The surface we are looking at is a patch of helix and loop, where acidic side chains lie among prolines, threonines and phenylalanines. It belongs to a DinB superfamily protein from Bacteroidota, possibly one domain of it, and an antibody Fv covers it.

Here is the target: MKRPALERLAQILHQVPAQLSAFSSEEWNTPYGPGKWNKKQVIGHLIDSAVNNHQRFVRIQFEDTPVIRYAQEEWNQYSYHRLQNERLLLQTWIAHNTFLLALLQQIPEAALERTGIGGEGKPFTLAYIVDDYVDHMEHHLKQIL

And here is the starting antibody: VH: EVQLVESGGGLVQPGKSLKLSCEASGFTFSVIAMHWVRQAPGRGLESVAYISPFGDKSKYADAVKGRFTVSRDNAKNLLFLQMNILKSEDTAMYYCARGGNNRAYWGQGTMVTVSS VL: DIQMTQSPSSLPASLGDRVTINCQASQDINNYVNWYQQKPGKAPKLLIYYANRLVDGVPSRFSGSGSGRDSSFTISSLESEDIGSYYCQQDYSLLRTFGPGTKLEIK

Predicted starting complex, target first:
């Protein structure tokens, strides 16, 4: 019924692409602080999050408490996000999350109470996993906008 | 193998209380939502209560709201239904159930008869 | 709560008949409908989930369809072992509710 996380994701997809498109190539390649990622690495990390959480959003609905975790540092290291074109990264992030929003809108209330195990090794409901996905996205976007 | 075994049914007078138990085995009970379903003799299936995996959320059919309480003990793999202020229309076989997308698991039921 | 209605309430039929039972939800439930069979004195048995998917081991003469608010359940050729009561049940909300049932009898 009420799905505040989906409203937040929809607002992000409505507002943030224009903000990111406005940055120059130099700004995309400049770390947001000493020893920190640049915008390419941050958006790339959010793409990794989308790919791996897409697994959770689907598989929790039909598997009994699946274990779905990924090695975030290795994904970042071996995806070469820093070497990608920033417009490709942005287009990929937008398209995938637009697809995920549509998917998440279809999940019935009953399925949101199914559980999965992620990187922390303890079970969470699908509802919580969706909220956490959006929280994580907001956290990282704050660092680069 | 998934097993659900209900107990605690019996004959009870109107206005009295009864507590049903369901012992679960063969799956990780603490991560699965649980249900109570009843069936009066000669009548259809009626959902009674729902409880979330972590026990922090419950739902009840209108007919039992305020009188019945569902709870769970995840350390002991037990599901409970506390039934207060029992009425003759509560006479039914009570089933403990868990859902699955392609399978449903039900206990054999425990009979509750409310009669003066 | 999502209310489920079901028709007919009683269905006399002959062996070999094609029988159809209809179910309607009080709101859109997509394809989140299950069909149960119950024999007298036995616990209900799930036959169909997600409107049209047979549980493993259920004979192929059973089928289902539906989306939105409307769904149906069909036995293509009635056999004597199919006698019993049939219930639709929504699997969309937390408190999963049942239709009132259809009693299938040989006439």
């Amino acid at each position: 019924m009420k799905r505040p996380a989906l409203e937040r994701l929809a607002q992000i997809l409505h507002q943030v692409p224009a903000q990111l498109s406005a940055f120059s190539s130099e700004e995309w390649n400049t770390p947001y602080g000493p020893g920190k990622w640049n915008k390419k690495q941050v958006i790339g990390h959010l793409i990794d999050s989308a790919v791996n959480n897409h697994q959770r959003f689907v598989r929790i609905q039909f598997e009994d408490t699946p274990v779905i975790r990924y090695a975030q540092e290795e994904w970042n290291q071996y995806s070469y996000h820093r070497l990608q074109n920033e417009r490709l990264l942005l287009q990929t992030w937008i398209a995938h999350n637009t697809f995920l929003l549509a998917l998440l809108q279809q999940i019935p209330e009953a399925a949101l109470e199914r559980t999965g195990i992620g990187g922390e090794g303890k079970p969470f409901t699908l509802a919580y996993i969706v909220d956490d996905y959006v929280d994580h996205m907001e956290h990282h976007l704050k660092q680069i906008l | 193998e998934v097993q659900l075994v209900e107990s605690g049914g019996g004959l009870v007078q109107p206005g009295k209380s009864l507590k049903l138990s369901c012992e679960a085995s063969g799956f990780t009970f603490s991560v699965i939502a649980m249900h109570w379903v009843r069936q009066a003799p000669g009548r259809g299936l009626e959902s009674v209560a729902y409880i979330s995996p972590f026990g922090d959320k419950s739902k009840y059919a209108d007919a039992v709201k305020g009188r019945f309480t569902v709870s769970r003990d995840n350390a002991k793999n037990l599901l409970f239904l506390q039934m207060n202020i029992l009425k003759s229309e509560d006479t039914a076989m009570y089933y403990c159930a868990r859902g699955g997308n392609n399978r449903a698991y039900w206990g054999q039921g425990t009979m509750v008869t409310v009669s003066s | 709560d999502i209310q489920m209605t079901q028709s007919p309430s009683s269905l006399p039929a002959s062996l070999g008949d094609r029988v159809t039972i209809n179910c309607q939800a009080s709101q859109d439930i997509n394809n989140y409908v299950n069909w149960y069979q119950q024999k007298p004195g036995k616990a209900p048995k799930l036959l169909i989930y997600y409107a049209n998917r047979l549980v493993d081991g259920v004979p192929s003469r059973f089928s289902g369809s539906g989306s939105g608010r409307d769904s149906s359940f069909t036995i293509s050729s009635l056999e004597s072992e199919d006698i019993g009561s049939y219930y639709c049940q929504q699997d969309y909300s937390l408190l999963r509710t049942f239709g009132p049932g259809t009693k299938l009898e040989i006439k």

Every structure and outcome here comes from computed models of the complex, with nothing measured. Numbering runs sequentially along each chain. I label antibody residues heavy-chain or light-chain, and unlabelled residues are the target's. Each trial builds on, and is compared with, the best design so far.

We begin with heavy-chain R98->N and light-chain L94->D. The arginine grazes D64, while the CDR-L3 leucine rests against E109 and E113, its backbone hydrogen-bonding to E109. What this does to predicted binding is reduce it sharply. No reliable complex emerges, so we keep the original. An aspartate beside two glutamates may be repelled, though either swap could be responsible.

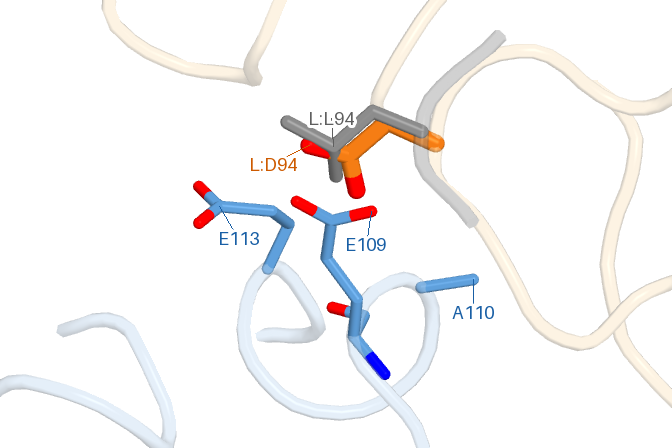
Light-chain L94->D near E109, A110 and E113, with the old side chain gray, the new one orange and target residues blue. Each close-up shows one of several predicted models, with close polar atoms joined by dashes; the text counts only contacts that most of the models share.

Next comes heavy-chain A104->D, at a CDR-H3 position with no steady target contact. The change is predicted to be affinity-neutral, and we leave it behind. The aspartate also stays clear of the target, which probably explains the tolerance.

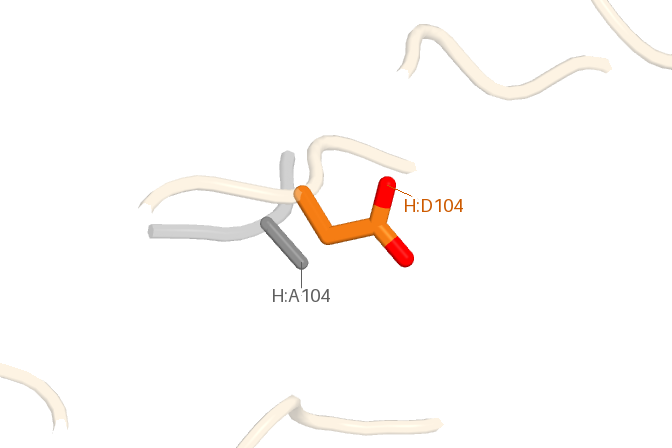
Heavy-chain A104->D, with no target residue close enough to draw.

Now take heavy-chain V31->I with heavy-chain A104->L. That CDR-H1 valine nestles against T65, T115 and P123, with a backbone hydrogen bond to T115. The variant's predicted binding is judged far worse. The model cannot settle on a placement, and we drop both. Isoleucine may crowd a snug site, but the leucine is not ruled out.

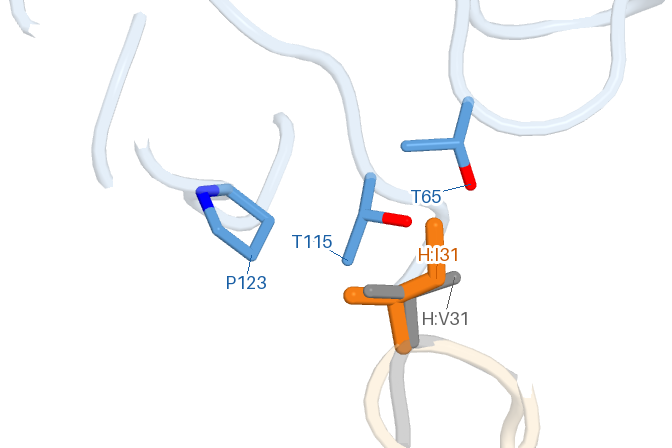
Heavy-chain V31->I, laid onto the earlier design's pose, near T65, T115 and P123.

Heavy-chain S52->D and light-chain Y32->H replace a serine that brushes E113 and a tyrosine lying against P108. Following these swaps, the antibody is expected to bind much more weakly. The docking becomes uncertain, and neither stays. Charge repulsion at E113 and poorer cover for the proline are both plausible.

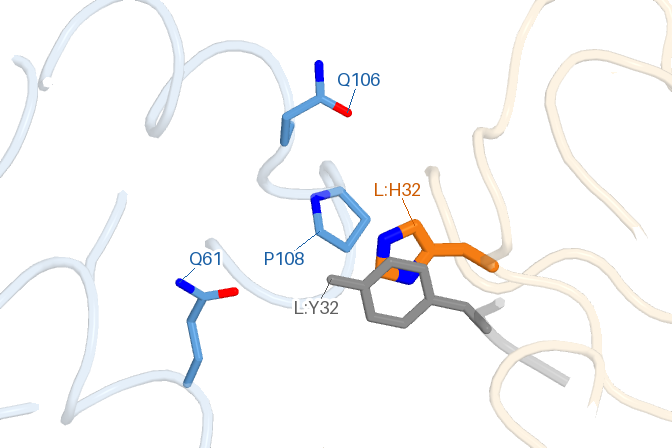
Light-chain Y32->H near Q61, Q106 and P108.

In heavy-chain R98->W with light-chain Y92->F, the arginine beside D64 changes along with a tyrosine that touches P108 and makes backbone-to-backbone hydrogen bonds with E109 and A110. The effect on modelled binding is essentially nothing, so neither is adopted. Phenylalanine preserves those contacts, suggesting the hydroxyl is dispensable. Tryptophan makes no lasting contact, while heavy-chain R103 forms a salt bridge with D64.

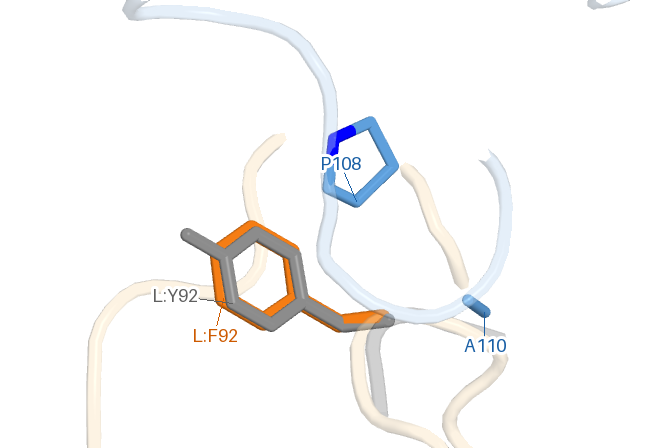
Light-chain Y92->F beside P108 and A110.

Then we have heavy-chain F54->V and light-chain L94->V. The CDR-H2 phenylalanine spreads across P123, F124 and T125, and the leucine meets E109 and E113. This change is computed to be strongly affinity-reducing. It yields no dependable structure and is discarded. Valine may be too short at either site.

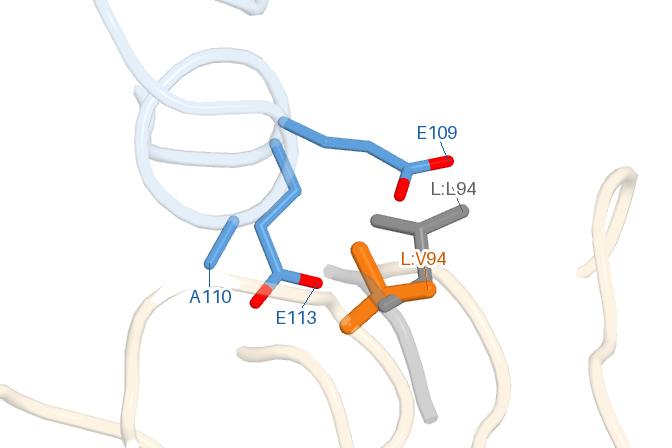
Light-chain L94->V near E109, A110 and E113.

Heavy-chain P53->F alters just the CDR-H2 proline that leans on T115. Its predicted binding comes out far worse. With no trustworthy complex to inspect, I can only infer that the bulky ring does not fit, or that the loop needs proline's rigidity. The proline stays.

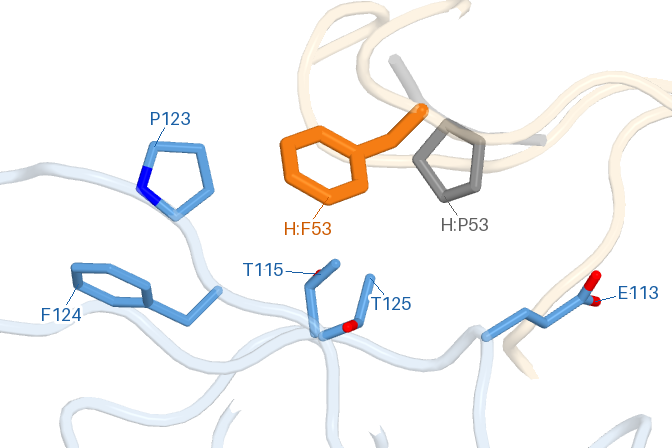
Heavy-chain P53->F among E113, T115, P123, F124 and T125.

Heavy-chain I32->Y and heavy-chain G99->L change residues in CDR-H1 and CDR-H3, neither in steady contact with the target. With these swaps, the antibody is predicted to bind much more strongly, and this becomes the best design so far. Yet the tyrosine only skims D64, and the leucine gains no firm contact. The contacts do not explain the gain; perhaps the larger side chains brace the loops.

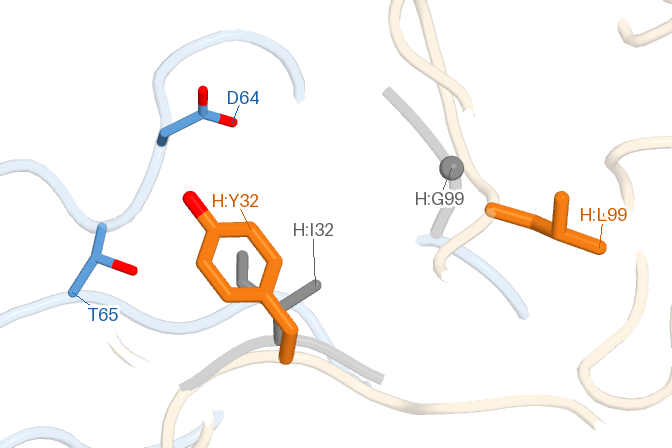
Heavy-chain I32->Y and G99->L, with the target's D64 and T65.

Light-chain L95->P changes a CDR-L3 residue that sits away from the target. What it does to predicted binding is improve it, and we carry it forward. The proline makes no contact itself, but heavy-chain A33 now meets E113, heavy-chain Y50 hydrogen-bonds to it, and heavy-chain K59 forms a salt bridge with E109. Meanwhile, heavy-chain K57 and light-chain L94 let go of E113. A stiffer loop may reseat the antibody around these glutamates.

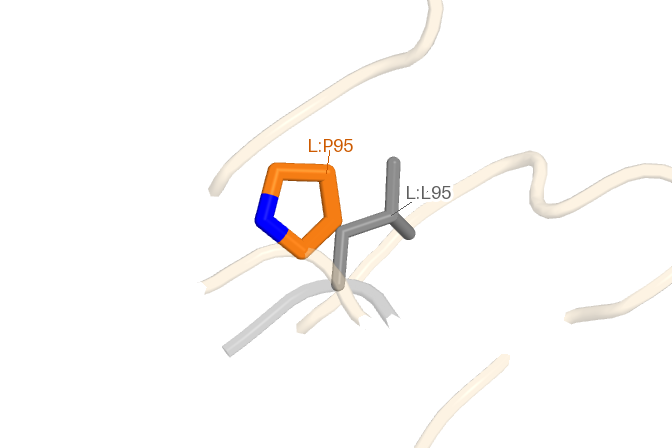
Light-chain L95->P, with no target residue within drawing range.

Heavy-chain Y50->W replaces that hydrogen-bond partner of E113. In the model this is an affinity-neutral change, so we keep tyrosine. Tryptophan presses against E113 instead. Heavy-chain A33 loses that glutamate, and its salt bridge passes from light-chain R96 to heavy-chain K57, apparently an even trade.

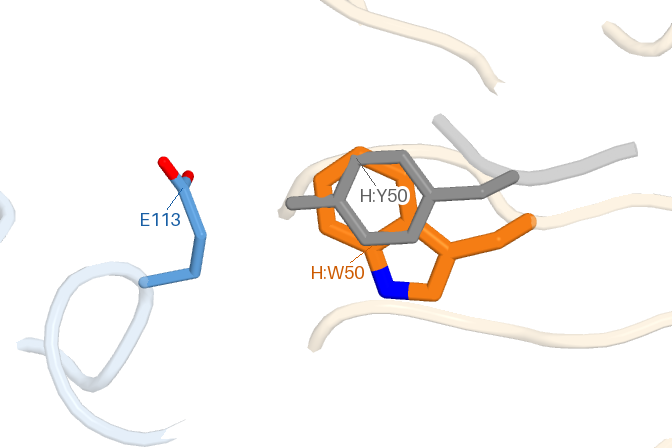
Heavy-chain Y50->W beside E113.

With heavy-chain F54->L and light-chain Y32->N, we change the ring over P123, F124 and T125 and the ring against P108. Predicted binding is judged far worse, and both swaps go. Leucine loses hold of the loop, and asparagine scarcely reaches P108. Broad aromatic faces probably suit these proline-bearing surfaces, though we cannot divide the blame.

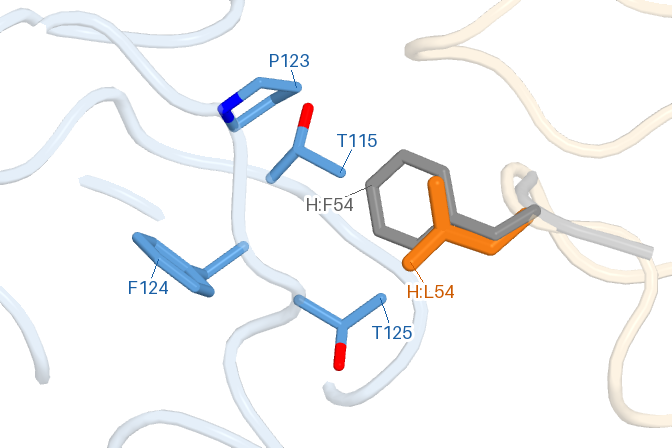
Heavy-chain F54->L near T115, P123, F124 and T125.

Light-chain Y92->N and light-chain S93->K involve the tyrosine touching P108 and bonding to E109 and A110, plus a serine that grazes the latter pair. Afterwards, the antibody is expected to bind about as strongly as before, and we retain neither. Asparagine gives up P108 but keeps the backbone bonds, and lysine remains peripheral. The backbone seems to matter more here than the ring.

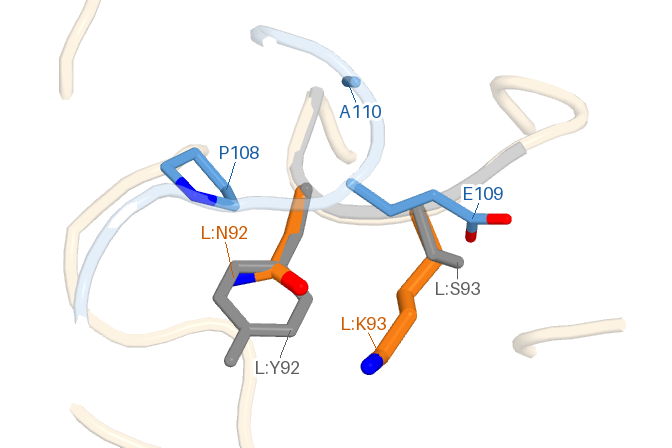
Light-chain Y92->N and S93->K beside P108, E109 and A110.

Light-chain Y92->I changes the same tyrosine, alongside light-chain R96->K, whose arginine salt-bridges E113 and hydrogen-bonds to the A110 backbone. The effect on predicted binding is a steep fall, so we set them aside. Isoleucine keeps the tyrosine's contacts, whereas lysine loses both bonds. I suspect arginine's longer reach and forked tip matter, although that swap is not tested alone.

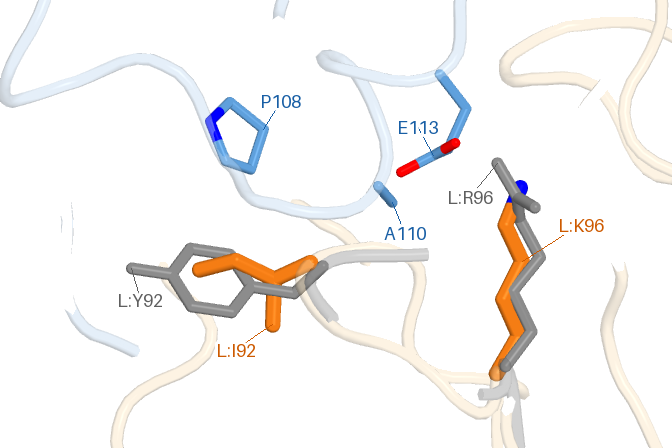
Light-chain Y92->I and R96->K near P108, A110 and E113.

Now light-chain N30->R, at a CDR-L1 position without steady contact, accompanies light-chain Y92->F beside P108, E109 and A110. This is a predicted affinity-enhancing change, and both swaps join the best design so far. Phenylalanine holds the existing contacts, and arginine reaches the Q106 backbone with a hydrogen bond. That bond is a plausible reason, but the two swaps share the credit.

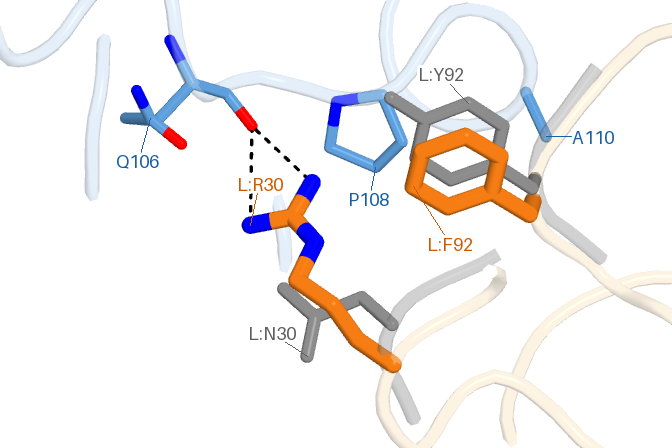
Light-chain Y92->F and N30->R with Q106, P108 and A110.

Heavy-chain V31->N and heavy-chain P53->H replace the valine against T115 and P123 and the proline now touching E113, T115 and T125. Modelled binding is judged worse, and neither is kept. Asparagine retains the backbone bond to T115 but shifts toward T65. Histidine contacts T115, P123 and F124 and hydrogen-bonds to the P123 backbone, while heavy-chain F54 loses P123 and F124. The newcomer may be displacing a better partner.

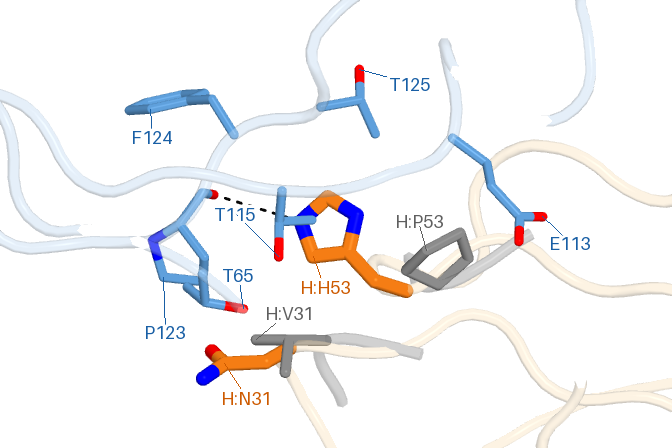
Heavy-chain P53->H and V31->N among T65, E113, T115, P123, F124 and T125.

Consider heavy-chain L99->P with light-chain L94->F. The first leucine now brushes E113; the second touches E109 and A110, its backbone bonded to E109. Following these swaps, binding is predicted to be much weaker, and we keep both leucines. Proline makes no steady contact, and phenylalanine slides onto A110 and E113, losing the E109 bond. Either could be distorting its loop.

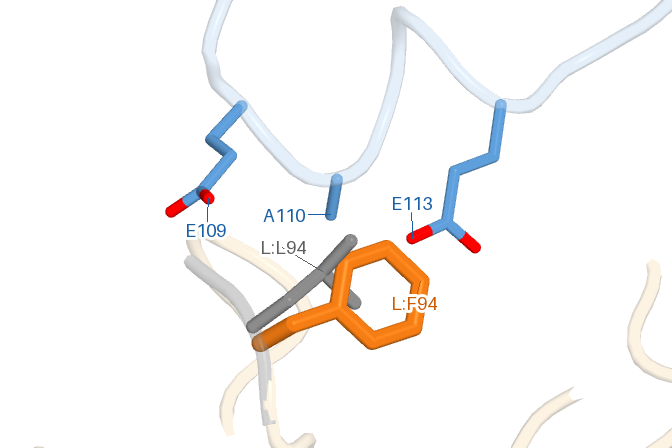
Light-chain L94->F near E109, A110 and E113.

Heavy-chain L99->R and light-chain P95->L change that leucine near E113 and the proline that has no direct contact. What this does to computed binding is reduce it greatly, so both are rejected. Neither new residue engages the target, heavy-chain K59 loses its salt bridge with E109, and light-chain L94 leaves A110. Undoing the proline probably contributes, since that bridge arrived with it, but the arginine may too.

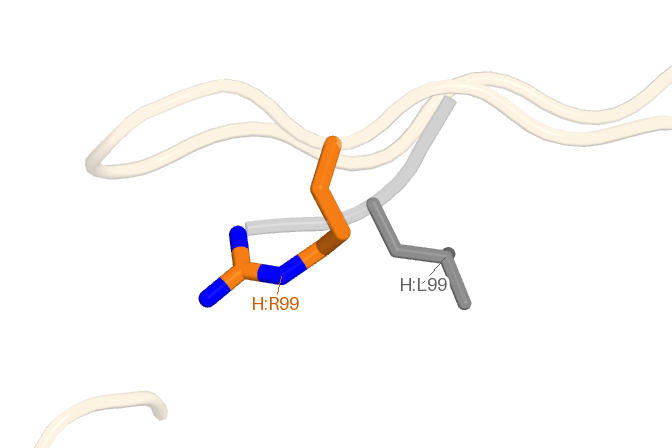
Heavy-chain L99->R, with no target residue near enough to show.

The overall best therefore carries heavy-chain I32->Y and G99->L, with light-chain N30->R, Y92->F and L95->P. Its modelled interface is confident, and it is predicted to bind far better than the start.

Here is its sequence: VH: EVQLVESGGGLVQPGKSLKLSCEASGFTFSVYAMHWVRQAPGRGLESVAYISPFGDKSKYADAVKGRFTVSRDNAKNLLFLQMNILKSEDTAMYYCARLGNNRAYWGQGTMVTVSS VL: DIQMTQSPSSLPASLGDRVTINCQASQDIRNYVNWYQQKPGKAPKLLIYYANRLVDGVPSRFSGSGSGRDSSFTISSLESEDIGSYYCQQDFSLPRTFGPGTKLEIK

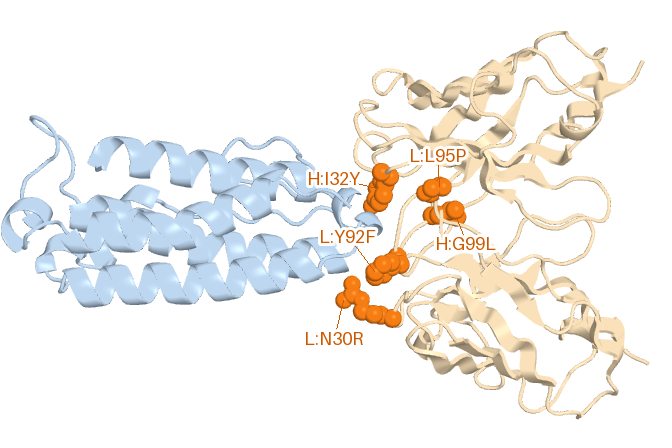
The whole final complex, target pale blue and antibody pale orange, with side chains that differ from the start as orange spheres.

So what does this target want, remembering that most swaps came in pairs? Over T115 and the P123 to T125 loop, the predictions favor compact heavy-chain V31 and P53 beside aromatic heavy-chain F54. Against P108, they favor an aromatic at light-chain 32. Around E109 and E113, they favor positive partners, heavy-chain K59 and light-chain R96, with tyrosine or tryptophan at heavy-chain 50 and leucine at light-chain 94.

The target's backbone offers anchors too: Q61 for heavy-chain N101, Q106 for light-chain R30, and E109 and A110 for light-chain 92, where the side chain can vary. Behind the contacts, the models prefer light-chain P95 and the pairing of heavy-chain Y32 with L99. They advise against acids beside the glutamates, bulky replacements at heavy-chain 53, and trading away the rings of heavy-chain F54 and light-chain Y32.